# Fitting a minibinder to a LITAF domain-containing protein

How do you grip a surface made largely of beta strands, where aromatic rings, small aliphatic groups, charges and exposed backbone lie side by side? A binder has to cover the greasy parts while giving any polar group it buries a replacement for water. That is the problem here, on a LITAF domain-containing protein.

The target sequence: MTKQQEKCPYCQGVKRIRDDLVHYTFRHILQIQNGNELWSIVITNKNEYRTMAYIEYCPKCGRKL

Our starting minibinder, 87 residues long: GELPPLARLRFVPPSKRKAIEFAREYRNDPELRRRYEESARRIAEDVPSPENRKAVLKMLLASPVIAARKAEEADGGDEVEVEIEIN

Folding the sequences together gives this model.
Amino acid sequence: MTKQQEKCPYCQGVKRIRDDLVHYTFRHILQIQNGNELWSIVITNKNEYRTMAYIEYCPKCGRKL
Amino acid sequence: GELPPLARLRFVPPSKRKAIEFAREYRNDPELRRRYEESARRIAEDVPSPENRKAVLKMLLASPVIAARKAEEADGGDEVEVEIEIN
């Protein structure tokens, strides 16, 4: 465990957005949910599209999940 | 410190209905395609390990292709998997 791992918003379940701010129609979120699920969420002005992958380590900080 | 490699990714595609909607929107909106690809690159750059960055980028850029393929399937299995191993 490191201080960086303790503060990692991805593995603490806090939503993290690295944008591309789009004031039209678009948000793209990469987020860890339910402990070990890496979710890609795309929000358009019409819909929300989700894709998930199972992971064992946080891609951001390396903490085992 | 060095970061451990990302675990094997096993994709779970969206439902067929959502895959159809996403594939249609992605096909028909060049602005969405451009912004999605830019967003995928920026998100991946925030991943410090080169191996994990490649895996995240692959996941993100493959997602609309997987949705389009899911939308085209008759009624095959709902699980189409792409796995990226860790060692």

Every structure and every effect on binding that follows is computed, and none is measured in an experiment.

At the outset, the binder's first strand pairs with the target backbone at M52. Its first helix lies by target N47 and Y49, its second crosses target F26 and H28, and its third reaches target L38 and T51. Each round starts from the best design so far.

## Round 1: M59Y

We begin on the binder's third helix, where M59 rests against target L38. Tyrosine here is predicted to stabilize the complex, and we keep it. The new residue lies against target L38, S40, M52 and A53 and hydrogen-bonds to the backbone of L38, T51 and M52. It probably suits these strands because it offers both a broad ring and a polar tip.

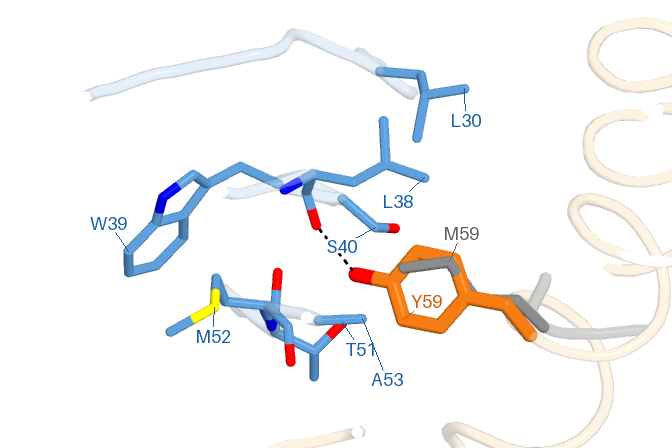
M59Y, with the old side chain in gray, the new one in orange, and target residues including L38, S40, T51 and M52 in blue. Only one of the repeated predictions is pictured each time, with dashes for its possible hydrogen bonds; the text counts only contacts that most of the models share.

## Round 2: V47M+N52F

Binder V47, in the loop after the second helix, touches target P59, which N52 on the third helix only grazes. With both replaced, predicted binding is essentially unchanged, so we leave the pair behind. M47 adds target K60 and F52 covers target Y57, P59 and G62, but binder P4, L6 and L9 lose contacts. The gains and losses may cancel.

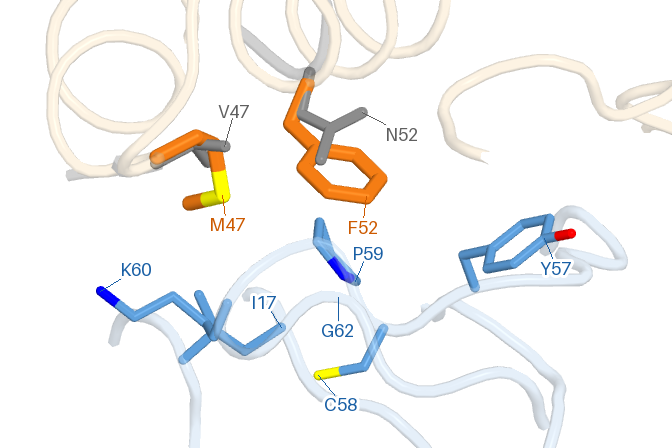
V47M+N52F beside target Y57, P59, K60 and G62.

## Round 3: L32F+V47M

Now V47M, next to target P59, is paired with a substitution on the second helix, where L32 meets target F26 and T44. Predicted binding is improved, and both go forward. F32 extends to target V42 and Y49, and M47 to target I17 and K60. Binder R35 and N52 gain hydrogen bonds, while E25 loses one. Fuller packing is a plausible cause, though we cannot divide the credit.

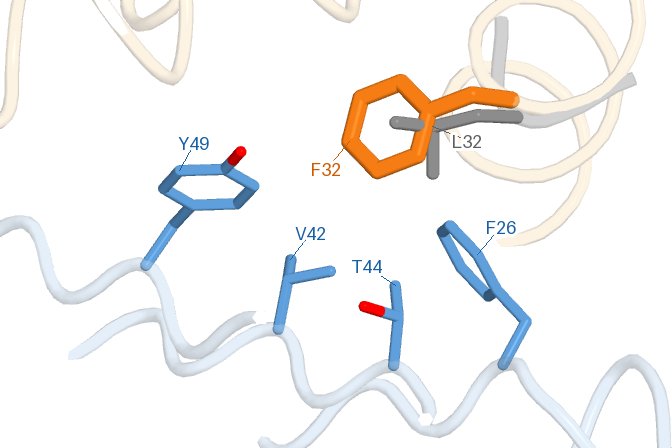
L32F among target F26, V42, T44 and Y49.

## Round 4: F32G

Suppose we remove that ring, which spans target F26, V42, T44 and Y49. The glycine variant is predicted to bind worse, so F32 stays. G32 makes no lasting contact, and binder R35 loses its hydrogen bond to target H23. Presumably the patch is left uncovered, and glycine may also loosen the helix.

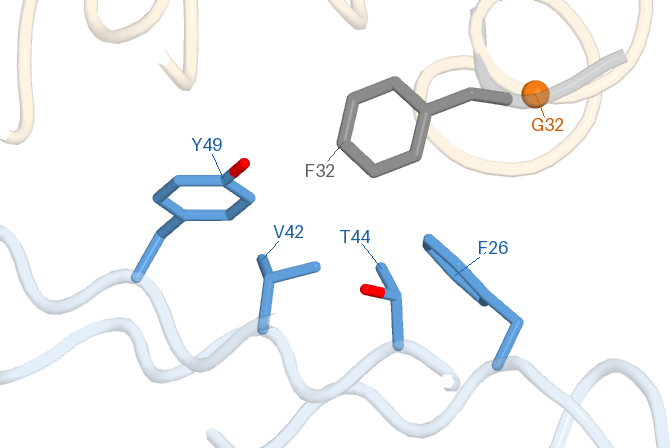
F32G facing target F26, V42, T44 and Y49.

## Round 5: L6F+F11M

Binder L6, in the opening loop, leans on target I55 and Y57, while F11, in the first strand, touches target T51. Together these substitutions are predicted to stabilize the complex, and both are retained. Yet F6 has no steady partner in this model, M11 only brushes target T51, M52 and A53, and binder L3 and L9 lose contacts. The contacts do not explain this gain.

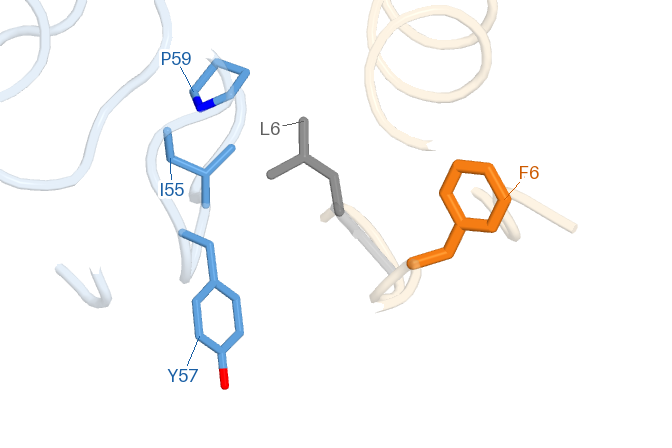
L6F near target I55, Y57 and P59.

## Round 6: S39N

On the second helix, S39 hydrogen-bonds to target H28. Asparagine reduces predicted binding, and we stay with serine. N39 touches target V22, F26 and H28 but makes no hydrogen bond to them, and the bond from binder R35 to target H23 disappears too. In this setting, the amide may be partly buried without a partner.

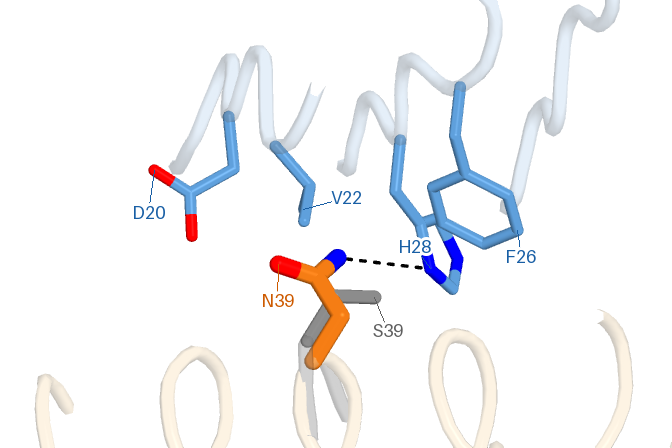
S39N with target D20, V22, F26 and H28.

## Round 7: P4A+F32I

Here we alter loop residue P4, which sits against target Y57, and F32, on the patch around target F26. Predicted binding falls sharply, and neither substitution is kept. A4 scarcely reaches target Y57, and I32 holds on to target T44 alone. A short, branched side chain probably cannot replace the ring, although losing the proline may contribute.

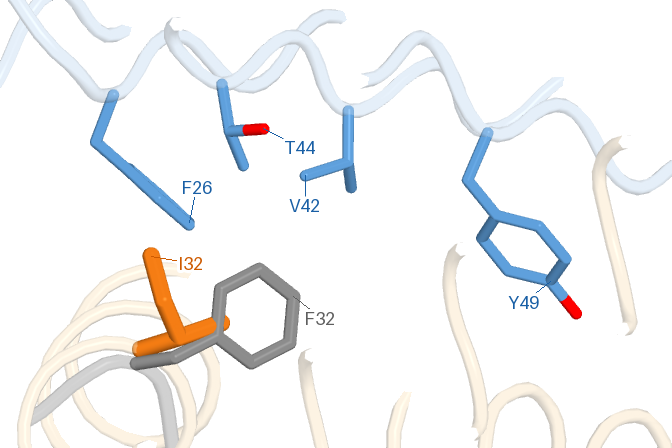
F32I beside target F26, V42, T44 and Y49.

## Round 8: F32L+Y36H+M47V+Y59F

Binder F32, by target F26, and M47, by target P59, revert to their starting residues. We also replace second-helix Y36, which covers target F26, H28 and V42, and Y59, which bonds to the target backbone. The set is predicted to destabilize the complex greatly and is dropped.

L32, H36 and V47 each reach less of the target. F59 packs widely but, lacking the hydroxyl, makes none of the backbone hydrogen bonds. Any of these losses could matter.

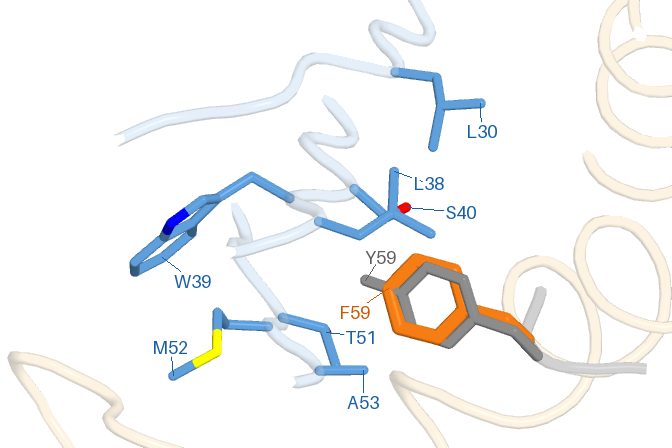
Y59F against target residues including L38, S40, T51 and M52.

## Round 9: R35I+A40M

Both sites are on the second helix. R35 lies along target V22, H23 and F26 and hydrogen-bonds to H23, while A40 just grazes target H28. This variant is predicted to bind far worse, so we discard it. I35 keeps the packing without the bond, M40 finds no steady contact, and binder I43 and M47 lose target L30 and I17, respectively. The helix may sit differently, through either substitution.

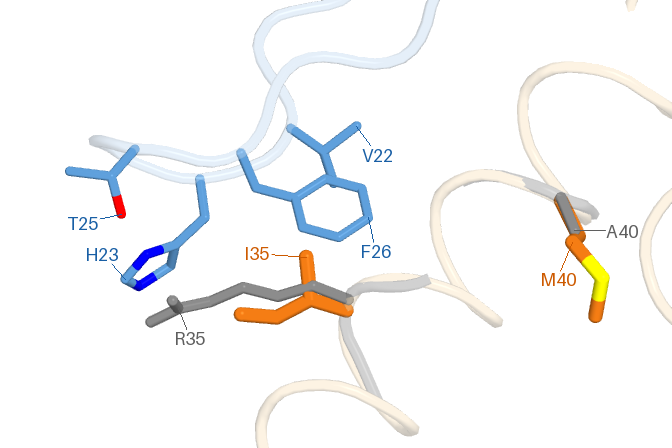
R35I+A40M near target V22, H23 and F26.

## Round 10: N52F

Binder N52 now touches target P59 and hydrogen-bonds to its backbone. What does phenylalanine do on its own? Predicted binding is reduced, and N52 remains. The ring meets target Y57, P59 and G62, but the hydrogen bond goes, as does a salt bridge from binder D46 to target R18. Here the added packing apparently fails to repay those losses.

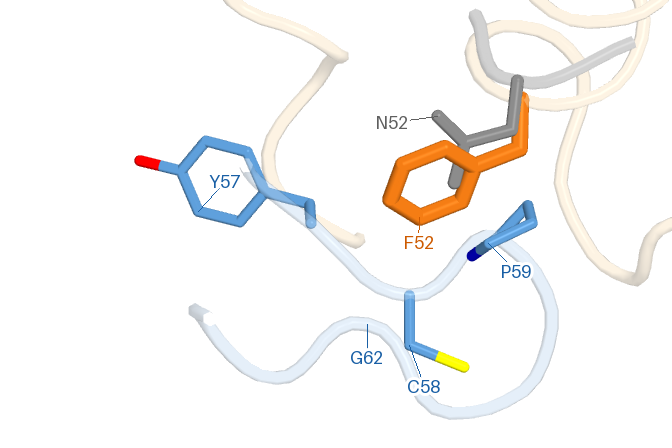
N52F beside target Y57, C58, P59 and G62.

## Round 11: L60M

L60, on the third helix, is in glancing contact with target H28, L30 and S40. Methionine is predicted to destabilize the complex, so leucine stays. M60 settles against target H28 only. Perhaps leucine's shape fits this space better, but the contacts give little to go on.

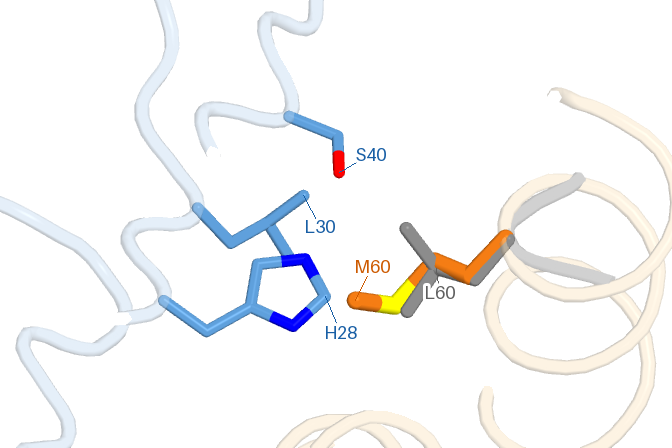
L60M facing target H28, L30 and S40.

## Round 12: D75E

Binder D75 sits in a loop with no steady target contact. Lengthening it by one carbon reduces predicted binding, and we pass it over. E75 likewise stays clear of the target, and the only new contact is between binder E25 and target Y49. The interface offers no clear explanation.

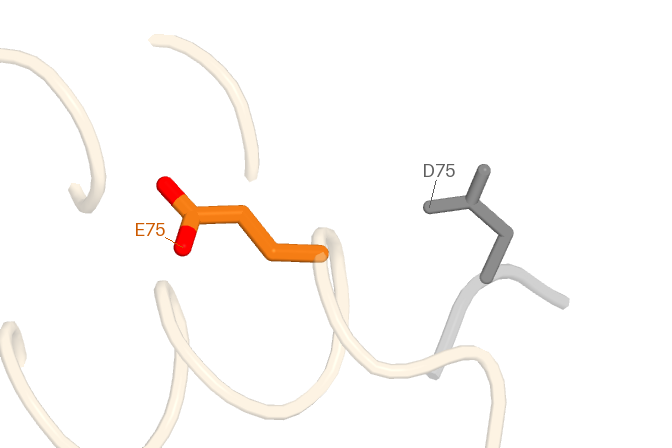
D75E, with the old binder laid onto the new pose and no target residue close enough to draw.

## Round 13: R42Y+M47I

R42, on the second helix, forms a salt bridge with target D20 but lies near the like charge of target R18. Binder M47 touches target I17, P59 and K60. The pair is predicted to bind worse and is set aside. Y42 hydrogen-bonds to target R18 and touches D20, while I47 reaches only target P59. Relieving the repulsion may not offset the lost salt bridge and shorter reach.

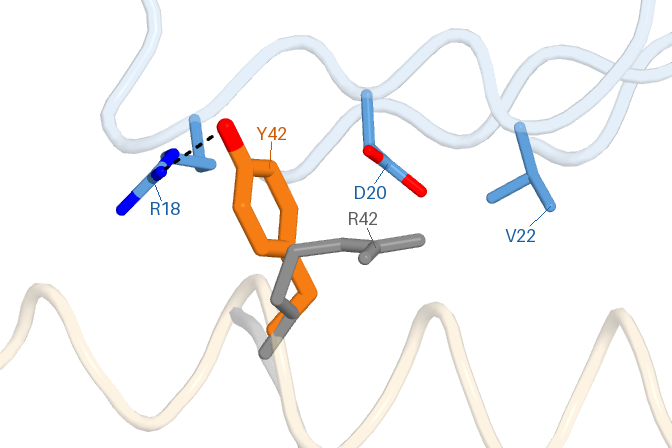
R42Y with target R18, D20 and V22.

## Round 14: F32L+R35E+Y36H+S63L

Binder F32, R35 and Y36 surround target F26, and S63, on the third helix, touches target T51. Replacing all four reduces predicted binding, so the best design so far stands. L32 retains target F26 and T44, E35 and H36 retain only F26, and L63 skims target V42 and T51. Thinner coverage by the second helix is a likely cause, though no substitution is isolated.

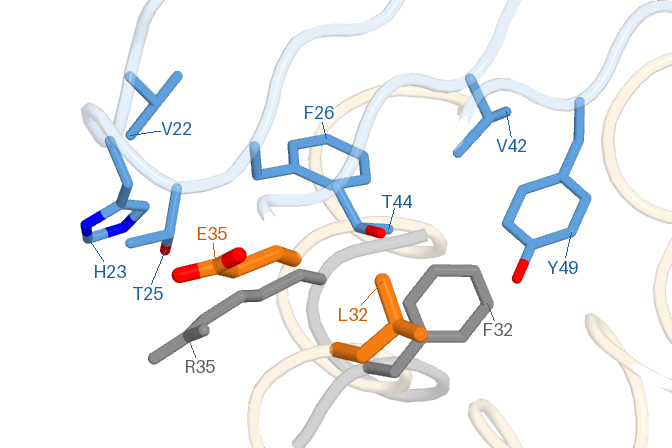
F32L+R35E among target residues including H23, F26, V42 and Y49.

## Round 15: Y36N

Next we change only Y36, whose ring lies across target F26, H28 and V42. Predicted binding is greatly reduced, and we keep the tyrosine. N36 touches just target F26, and binder M47 loses target I17. A small polar amide seems unable to cover this aromatic and aliphatic surface.

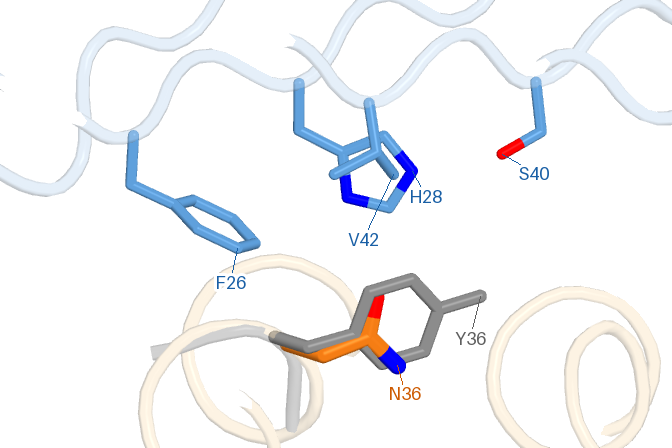
Y36N facing target F26, H28, S40 and V42.

## Round 16: L9F+P14L+E21R+I43V

Binder L9, in the first strand, and P14, in the following loop, lightly touch the target between R50 and I55. E21, on the first helix, contacts target Y49, and I43, on the second, meets target R18, H28 and L30. The combination is predicted to bind much worse, and none of it is kept.

F9 rests on target A53, L14 meets target W39 and R50, and R21 hydrogen-bonds to target N47. However, V43 loses target H28, and binder Y59 loses its bond to the backbone of target S40. Those losses may outweigh the additions.

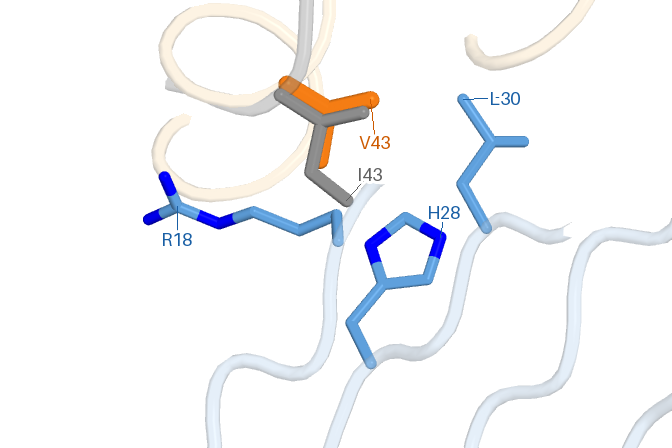
I43V beside target R18, H28 and L30.

## Round 17: L60Y+E81D

Binder L60 grazes target H28, L30 and S40, and loop residue E81 grazes target Y54. These substitutions are predicted to destabilize the complex strongly, so both are dropped. Y60 presses on all three of its neighbors and D81 loses touch, while binder Y59 loses target M52 and binder M47 loses target I17. The bulky ring might wedge the surfaces apart, but E81D could share the blame.

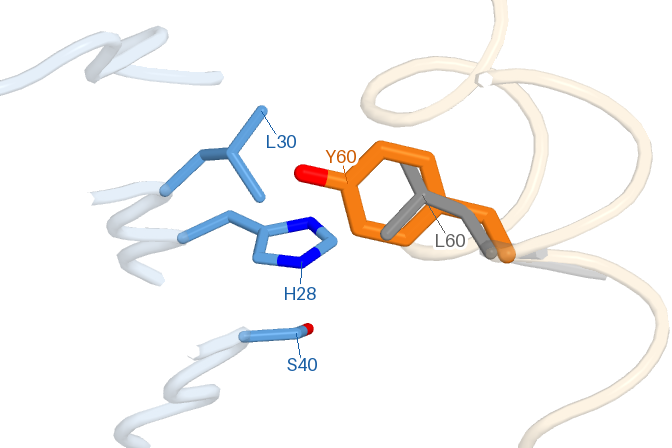
L60Y against target H28, L30 and S40.

## Round 18: E2P+R35L+S39N+N52F

E2, in the binder's opening loop, has no steady target contact. Binder R35, S39 and N52 hydrogen-bond to target H23, H28 and the backbone of P59, respectively. With all four replaced, predicted binding is improved, and we adopt the set.

P2 stays off the target, L35 rests on target H23 and F26, and F52 covers target Y57, P59 and G62. N39 now hydrogen-bonds to target D20, which loses its salt bridge with binder R42. Remember that S39N and N52F each reduce predicted binding alone. The amide's new partner may be part of the difference, but we cannot single out a cause.

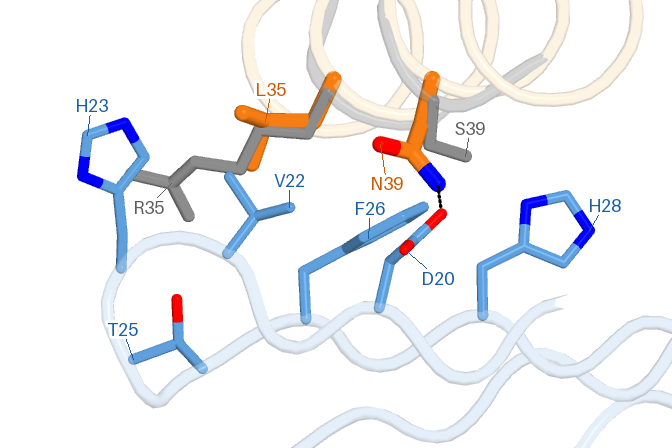
R35L+S39N near target D20, H23, F26 and H28.

## E2P+L6F+F11M+L32F+R35L+S39N+V47M+N52F+M59Y

That gives us the best design overall, which has a confidently modelled interface and is predicted to bind far better than the start. In its model, binder F6 does rest on target I55 and Y57.

Its sequence: GPLPPFARLRMVPPSKRKAIEFAREYRNDPEFRRLYEENARRIAEDMPSPEFRKAVLKYLLASPVIAARKAEEADGGDEVEVEIEIN

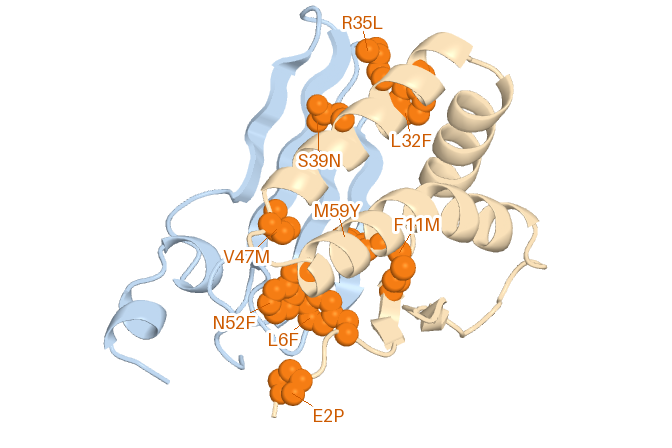
The whole final complex, with the target in pale blue, the binder in pale orange, and side chains that differ from the start as orange spheres.

So what does this target want? The predictions favor large aromatic rings at binder positions 32 and 36, covering the surface around target F26 and V42, and a tyrosine at 59 that both packs and bonds to the target backbone. These have the clearest support from single substitutions. Alongside them, binder R10 and V12 pair with the backbone of target Y54 and M52, and binder D46 offers a negative charge to target R18 and K60, though none of these is varied.

Less directly, the predictions favor isoleucine at binder position 43 and the reach of methionine at 47. Binder L35, N39 and F52 are favored as a set, together with P2, so they should not be borrowed one at a time. What the predictions advise against is shrinking the rings at 32 and 36, replacing the leucine at 60 with something longer or bulkier, and assuming that extra packing will pay for a lost hydrogen bond.